An aspartate sits in a loop of this target, a YraN family protein from Adlercreutzia, in a short stretch flanked by cysteines. Nearby lies a helix that mixes charged and hydrophobic side chains. The binder was a nanobody, and each trial made a swap in the working design, the best version found up to that point. Nothing was measured in a lab: structures and outcomes alike were computed.

Target sequence, possibly one domain of the full protein: MDKFTSRAFEASEMFLIRRGYEIIERTWKANDGEGPVGIIAKEDNAIVFVTVKSRKAKDKGFPESTATREELEAFAIDWLSSNETECVDCPVRFDVIALILVSPDRAMIRHHINAISAGCDIDSEEE

Starting nanobody: QVQLVETGGGLVQPGGSLRLSCTASGFTSSDYFLTWYRQAPGKQRELVAVIGGSGGLTNYTDSVRGRFTISRDNTKNMVYLQMNSLKPEDTAVYYCNVRGTGSWGQGTQVTVSS

This is the structural model for those sequences.
Amino acid sequence: MDKFTSRAFEASEMFLIRRGYEIIERTWKANDGEGPVGIIAKEDNAIVFVTVKSRKAKDKGFPESTATREELEAFAIDWLSSNETECVDCPVRFDVIALILVSPDRAMIRHHINAISAGCDIDSEEE
Amino acid sequence: QVQLVETGGGLVQPGGSLRLSCTASGFTSSDYFLTWYRQAPGKQRELVAVIGGSGGLTNYTDSVRGRFTISRDNTKNMVYLQMNSLKPEDTAVYYCNVRGTGSWGQGTQVTVSS
């Protein structure tokens, strides 16, 4: 993982901390930034699975997440089965942090709370 | 207001099987995770199995993996726990839960007696 990408994750962590989130796990370090979830955080009574997307300033607009609801649910189910100790009944939330890395020391950040649609249930078939 | 009713518990010999059912009403989104928990006397409630909103993704605590199967029927708001190869240490009150709702049913007692 290059320095540009690791800085995006670190900036996302600091952004969340400044907004009162507790960082539970830096999953981006364990999976070298490759998983659908980079950060697991707690906000009050919610467990928040955060997808981090970044791009360089020469691109226009904020990057969009390509993670599907199914990928995020698979990750969350695996994590919850191993880590359900502090918040047995907390809701689960999937957020996206999108960054434009303007320079080595500047980033523009958007935080999309609960950003992933519930489109998985559209696969139901009726007769 | 979510309402939960667990059924299917009982007394069974080691190695036996039981199927638990949970009717969950008052929730409206397939986004919610459905979970079975259990609580033995004098112990904390522990997770047993979880199923995602899509109905296809599941996981289990290590002590039941390969023996228990969680499933759901979103059209009936039902969640199930098939319990095979039961052991005395599986003895507990079993609860289902729609995660994030704060609601718990009365639970159903499972007793595995050697």

Residues are numbered sequentially along each chain, without an antibody numbering scheme. The starting nanobody had no reliable predicted position on the target.

## Trial 1: Val50 to Phe

With Val50 to Phe applied in the binder's CDR2, predicted binding was reduced. The swap replaced a small branched side chain with an aromatic ring, but neither version docked convincingly, so no contact could explain the drop.

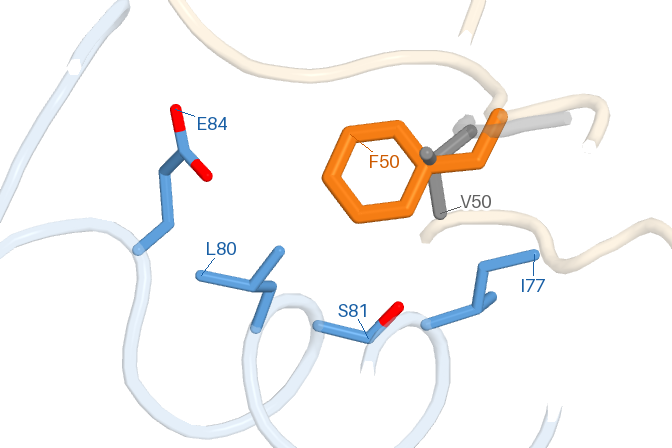
Val50 to Phe with target Ile77, Leu80, Ser81 and Glu84; in the close-ups, the old side chain is gray, the new one orange and the target's residues blue. These views use one predicted model apiece and draw its polar contacts as dashes; the description keeps to bonds found in a majority of the models.

## Trial 2: Arg99 to Ile

In our computational screen, Arg99 to Ile in CDR3 was predicted to weaken binding. Trading a long, positive side chain for a branched hydrocarbon left the nanobody's placement unresolved, and the swap was dropped.

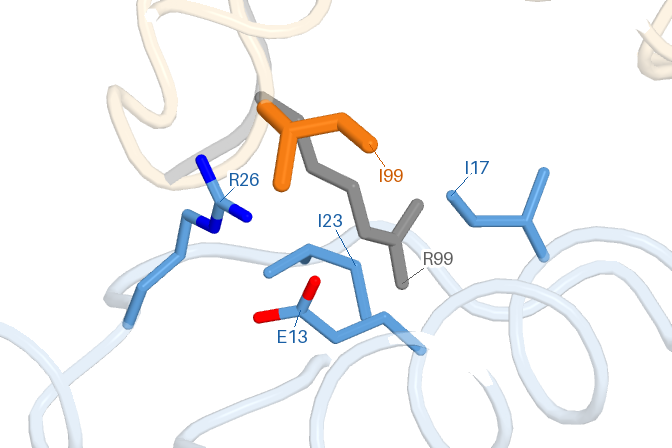
Arg99 to Ile with target Glu13, Ile17, Ile23 and Arg26, the old binder laid onto the new pose.

## Trial 3: Asn59 to Asp

The binder with Asn59 to Asp in CDR2 was a weaker predicted hit than the working design. Asp keeps the shape of Asn but adds a negative charge. That might be unwelcome on an acidic target, though there was no trustworthy pose to check it against.

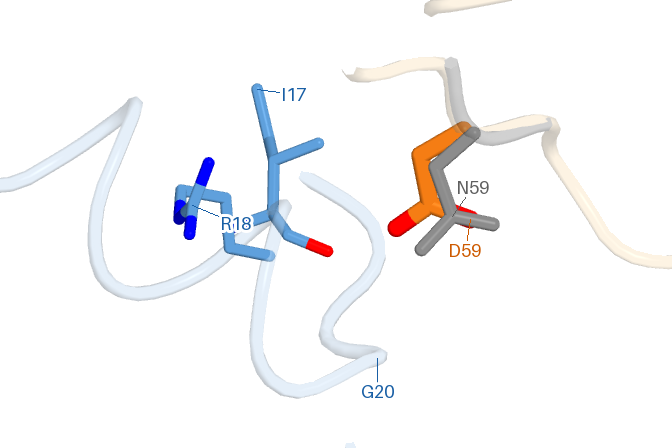
Asn59 to Asp with target Ile17, Arg18 and Gly20, the old binder laid onto the new pose.

## Trial 4: Ser103 to Lys

Swapping Ser103 to Lys in CDR3 lowered the expected binding. Adding a positive charge here was not enough to settle the nanobody on this acidic protein, and the reason for the decline was unclear.

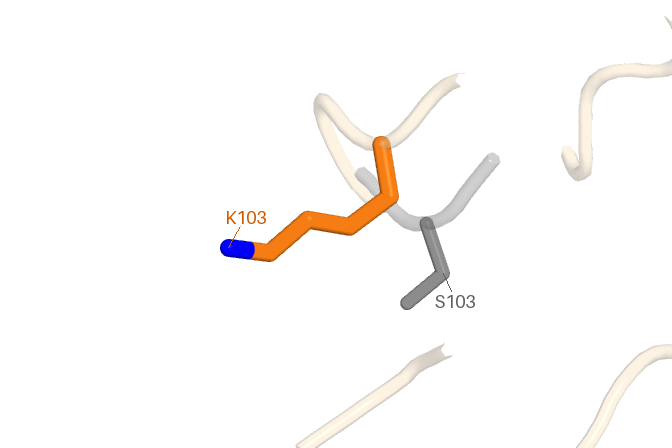
Ser103 to Lys, with no target residue close enough to be drawn.

## Trial 5: Asn59 to Ser

Asn59 to Ser was predicted to weaken binding, again without a dependable pose. Ser is neutral, so charge alone could not account for both losses at this CDR2 position. The length and amide group of Asn may both have been useful.

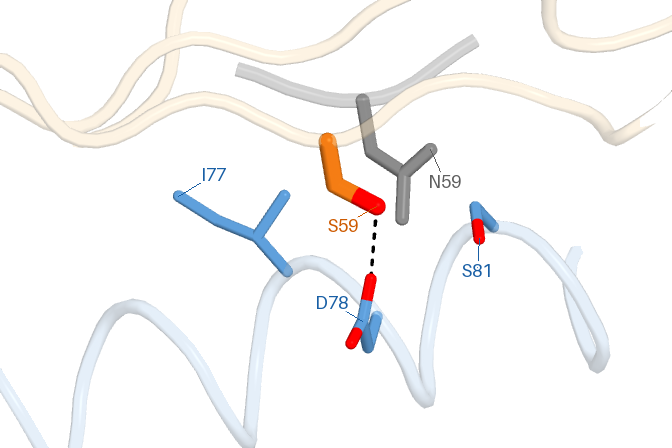
Asn59 to Ser with target Ile77, Asp78 and Ser81.

## Trial 6: Phe33 to Glu

Phe33 to Glu in CDR1 made a weaker predicted binder. It exchanged a broad hydrophobic ring for a charged group that is costly to bury, though the docking was too uncertain to show whether that mattered. The starting sequence remained the working design.

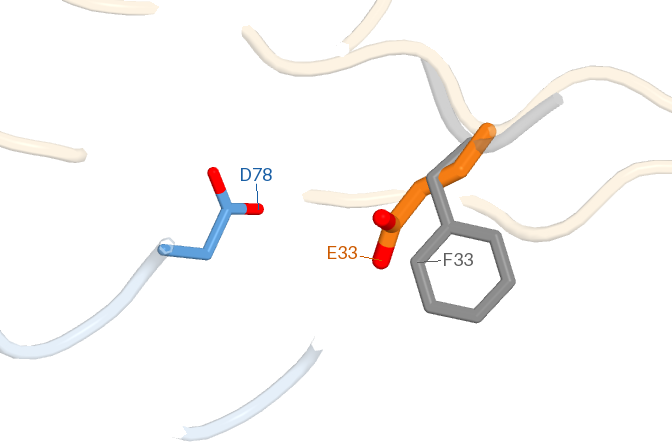
Phe33 to Glu with target Asp78, the old binder laid onto the new pose.

## Trial 7: Arg99 to Leu

With Arg99 to Leu applied, predicted binding was enhanced, and the swap was carried forward. The nanobody now took up a credible position, with Leu99 of CDR3 resting against the target's loop aspartate, Asp89.

Losing the arginine's charge could not be the whole explanation, since Ile had done that too and fared worse. Leu branches one carbon farther from the backbone, and that shape probably suited the space beside the target loop better.

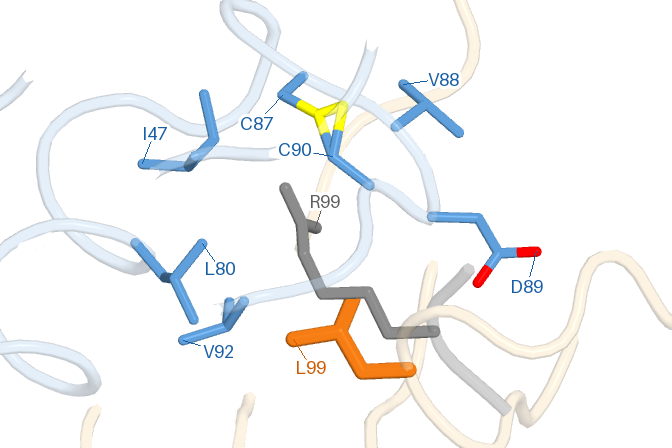
Arg99 to Leu with target residues including Leu80, Cys87, Val88, Asp89 and Val92.

## Trial 8: Val50 to Met

Our screen predicted weaker binding for Val50 to Met. The binder's Val50 had packed against Ile77 on the target helix, and the longer Met reached Leu80 as well. However, binder Leu47 moved from Leu80 to Ser81, and hydrogen bonds were lost from binder Tyr37 to the Asp89 backbone and from binder Asn59 to Ser81.

Together with the Phe result, this suggested that a larger side chain at position 50 crowded its neighbours. Val stayed.

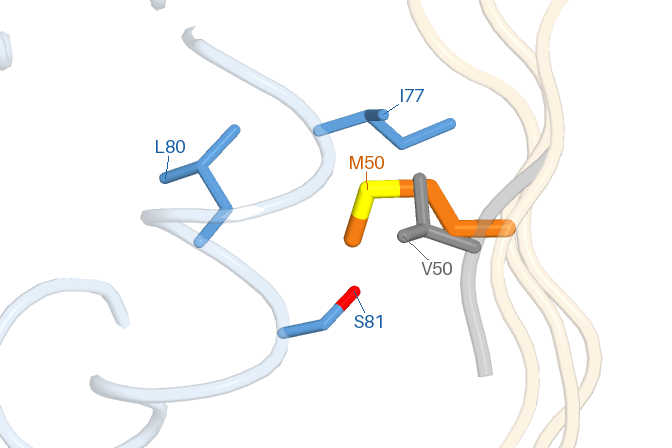
Val50 to Met with target Ile77, Leu80 and Ser81.

## Trial 9: Asp31 to Tyr

The binder with Asp31 to Tyr in CDR1 was a predicted hit comparable to the working design. Asp31 had formed a salt bridge with target Arg69 and touched Gly119. Tyr instead packed on target Val92 and hydrogen-bonded to its backbone.

Elsewhere, binder Tyr37 gained a bond to the Cys87 backbone and Leu99 reached Leu80, while Phe33 lost touch with Ala76 and Leu80. Gains and losses seemed to cancel, and Asp31 was retained.

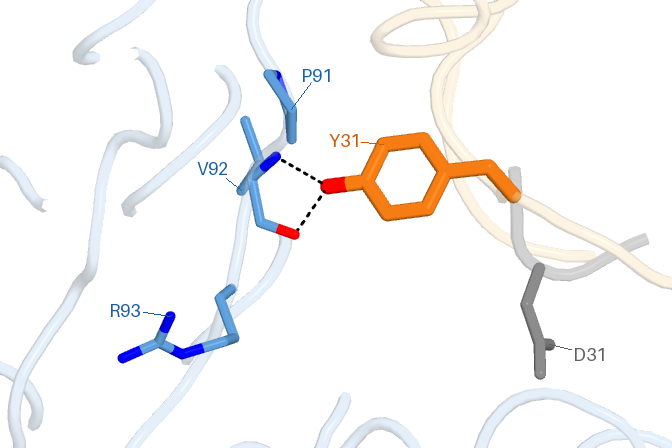
Asp31 to Tyr with target Pro91, Val92 and Arg93, the old binder laid onto the new pose.

## Trial 10: Phe33 to Leu

With Phe33 to Leu applied, predicted binding fell sharply. The binder's ring had lain across Glu73, Ala76, Ile77 and Leu80 of the target helix and reached Val92 on a strand. With Leu, the nanobody no longer had a reliable placement. A hydrophobic side chain was apparently not enough without the ring's breadth.

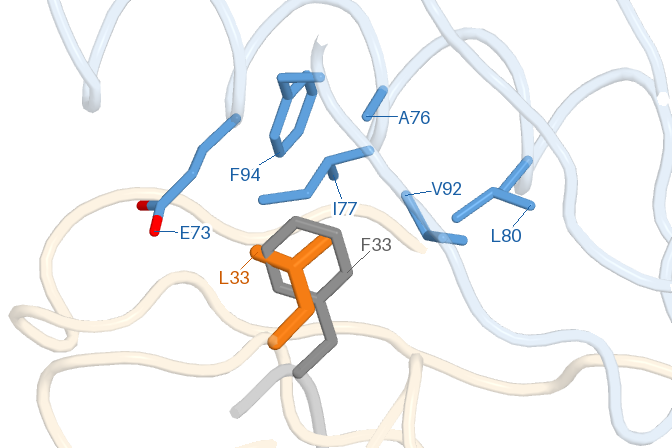
Phe33 to Leu with target Glu73, Ala76, Ile77, Leu80, Val92 and Phe94.

## Trial 11: Gly102 to Asn

Gly102 to Asn in CDR3 was predicted to weaken binding greatly. The glycine's backbone had hydrogen-bonded to target Asp89, and with Asn the docking became uncertain altogether. Glycine permits tight turns and close approaches, so a side chain here may have kept the loop from curling around the aspartate.

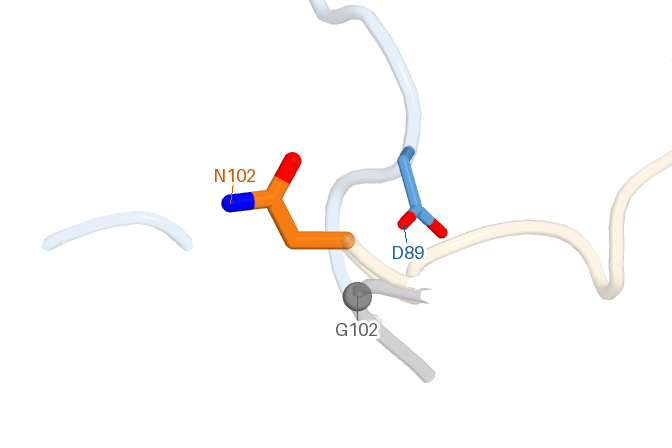
Gly102 to Asn with target Asp89, the variant laid onto the earlier design's pose.

## Trial 12: Gly53 to Ser

Gly53 to Ser in CDR2 gave a stronger predicted hit and joined the working design. Ser kept the glycine's backbone hydrogen bond to target Glu73 and added another through its side chain, while binder Leu57 came to rest on the same glutamate. A small hydroxyl group is a natural partner for a carboxylate, which plausibly explained the gain.

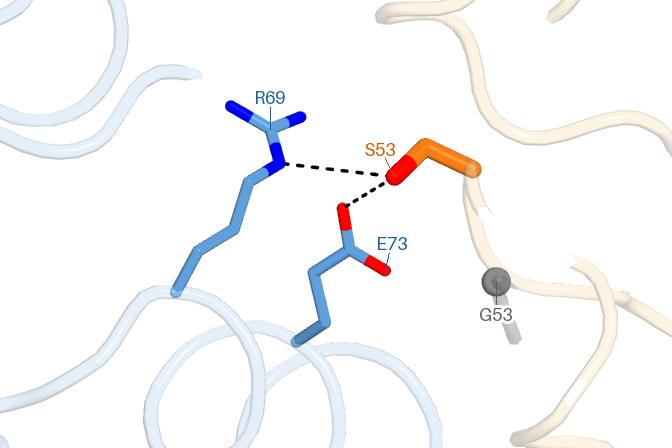
Gly53 to Ser with target Arg69 and Glu73.

## Trial 13: Phe33 to Leu with Ser53 present

Applied to the updated design, Phe33 to Leu greatly reduced predicted binding. Phe had covered target Glu73, Ala76, Ile77, Val92 and Phe94, whereas Leu reached only Glu73 and Ile77.

The nanobody shifted, picking up contacts with Arg69, Val88 and Val92. But binder Tyr37 and Leu99 both let go of Asp89, and Leu57 left Glu73. The ring seemed to hold the wider interface in register.

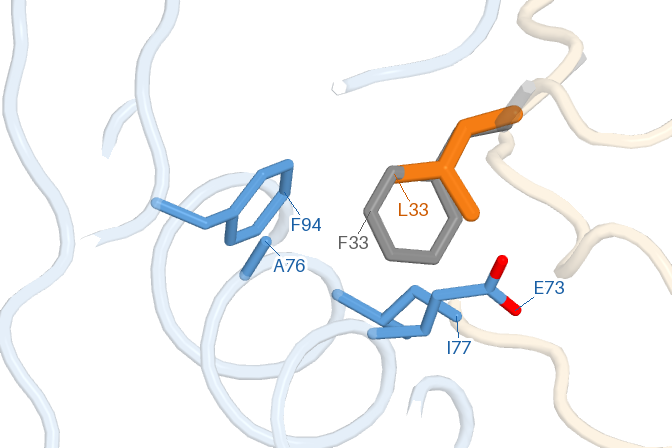
Phe33 to Leu with target Glu73, Ala76, Ile77 and Phe94, the old binder laid onto the new pose.

## Trial 14: Thr58 to Ser

In our screen, Thr58 to Ser in CDR2 was predicted to strengthen binding, and it was kept. The swap removed a methyl group and preserved the hydroxyl. Both residues only grazed target Ile77, so the contacts did not explain the improvement.

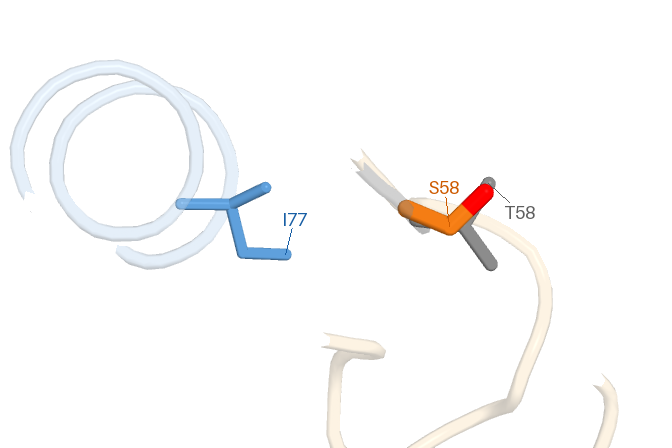
Thr58 to Ser with target Ile77.

## Trial 15: Ser58 to Pro

The binder with Ser58 to Pro was a far weaker predicted hit. Pro brushed target Ile77 as lightly as Ser had. Farther away, binder Asn97 lost its hydrogen bond to Asp89, and Trp104 gained contact with Val88. Proline restricts the backbone and lacks an amide hydrogen, so it may have distorted CDR2 and changed how the nanobody sat.

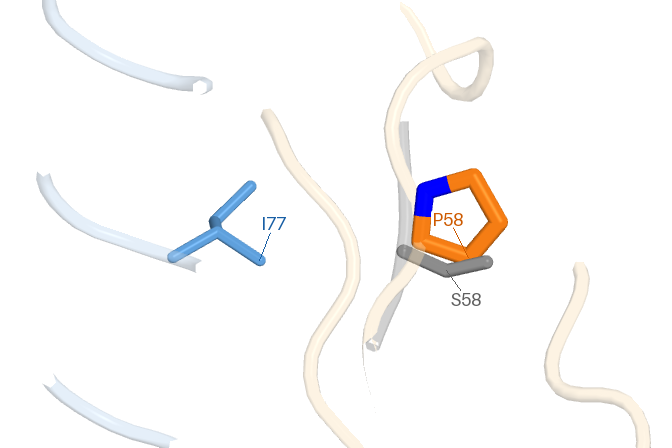
Ser58 to Pro with target Ile77.

## Trial 16: Phe33 to Leu with Ser53 and Ser58 present

With Phe33 to Leu applied in this background, expected binding dropped steeply. Leu held on to target Glu73 and Ile77 but gave up the ring's contacts with Ala76, Val92 and Phe94.

As the nanobody shifted, its Tyr37 switched from the backbone of Asp89 to that of Cys87, and Asn97 and Leu99 also parted from Asp89. New packing on Val88 and Leu80 did not compensate, and Phe33 stayed.

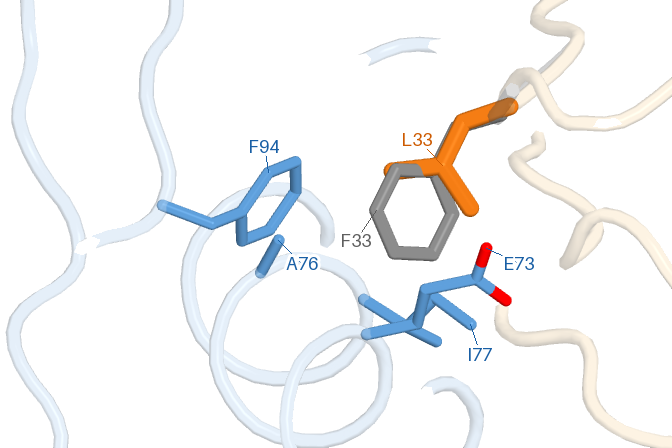
Phe33 to Leu with target Glu73, Ala76, Ile77 and Phe94, the old binder laid onto the new pose.

## Trial 17: Gly52 to Val

Gly52 to Val in CDR2 was predicted to strengthen binding and entered the working design. Gly had only skimmed target Glu73 and Ile77, while Val packed against Glu73. In CDR1, the backbone of Ser29 gained a hydrogen bond to target Arg69, and Tyr32 settled onto Phe94 and Ile116.

In exchange, binder Ser53 lost its hydrogen bonds to Glu73, and Phe33 left Phe94. Filling the gap beside the helix and engaging more of CDR1 apparently outweighed those losses.

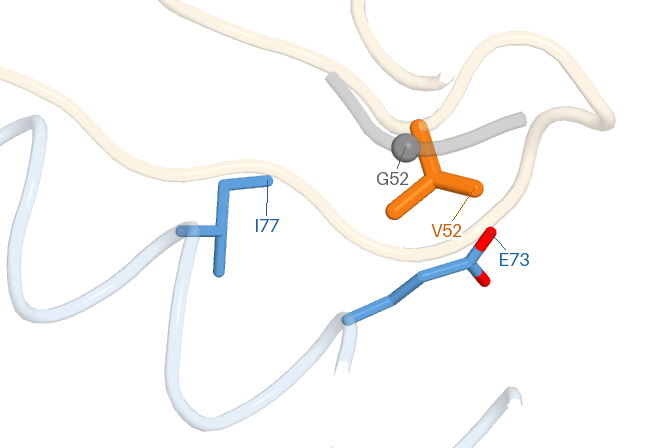
Gly52 to Val with target Glu73 and Ile77.

## Trial 18: Gly100 to His

Gly100 to His in CDR3 made a far weaker predicted hit. The glycine's backbone had bonded to target Asp89, whereas His made only glancing contact with Pro91 and Val92. Binder Tyr37 and Asn97 lost their bonds to Asp89 too, and Ser29 lost Arg69.

Contacts appeared with Cys87 and Leu80, but binder Glu46 also came near the like-charged target Glu84. The bulky ring probably pushed CDR3 off the aspartate, and the swap was discarded.

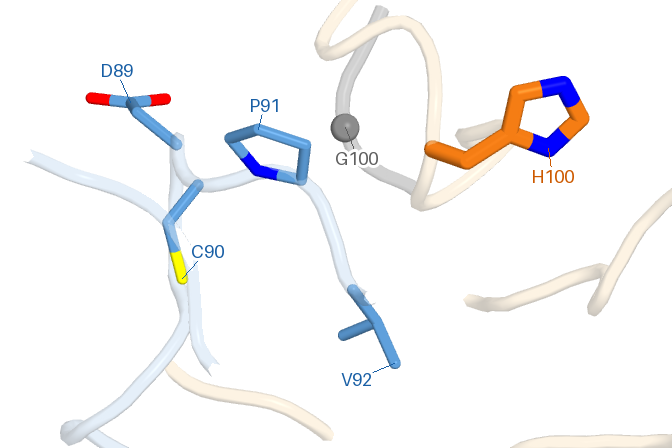
Gly100 to His with target Asp89, Cys90, Pro91 and Val92.

## The resulting design

The best design carried Arg99 to Leu, Gly53 to Ser, Thr58 to Ser and Gly52 to Val. It was predicted to bind far better than the start, with a confidently modelled interface.

Final nanobody: QVQLVETGGGLVQPGGSLRLSCTASGFTSSDYFLTWYRQAPGKQRELVAVIVSSGGLSNYTDSVRGRFTISRDNTKNMVYLQMNSLKPEDTAVYYCNVLGTGSWGQGTQVTVSS

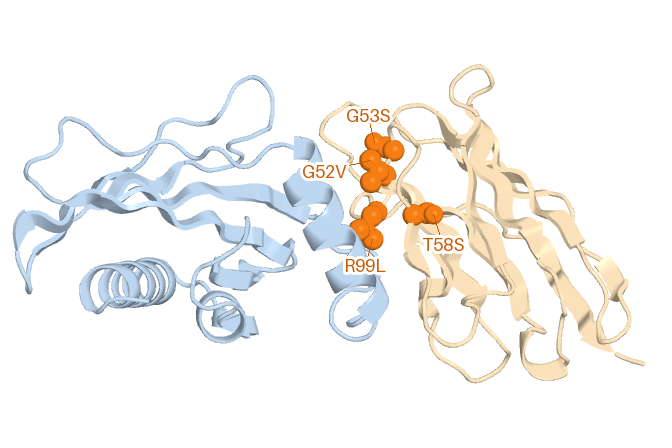
The whole final complex, with the target pale blue, the binder pale orange and the side chains that differ from the start as orange spheres.

## What this target wants

The predictions favored a close grip on target Asp89. The binder hydrogen-bonded to it through Asn97 and the backbones of Gly100, Thr101 and Gly102, while Tyr37 held its backbone and Trp104 packed against it. Position 99 did best with Leu, which also touched Leu80 and Cys87.

Along the target helix, the predictions favored a broad aromatic ring at binder position 33, spanning Glu73, Ala76, Ile77 and Leu80 and reaching Val92. Compact valines at 50 and 52 suited Ile77 and Glu73, and the amide of Asn59 bonded to Asp78 and Ser81. At one edge, binder Ser29 and Tyr32 met Arg69, with Tyr32 also covering Phe94 and Ile116. At the other, Leu47 and Thr61 rested on Glu84. Ser was preferred at 53 and 58, though the final contacts explained neither, and position 31 accepted Asp or Tyr.

The largest predicted losses came from shrinking Phe33 to Leu, replacing Gly100 or Gly102 with a larger residue, and putting Pro at 58. The predictions also argued against extra bulk at 50 and, on the less certain evidence of undocked designs, against Ile at 99, Asp or Ser at 59, Glu at 33 and Lys at 103.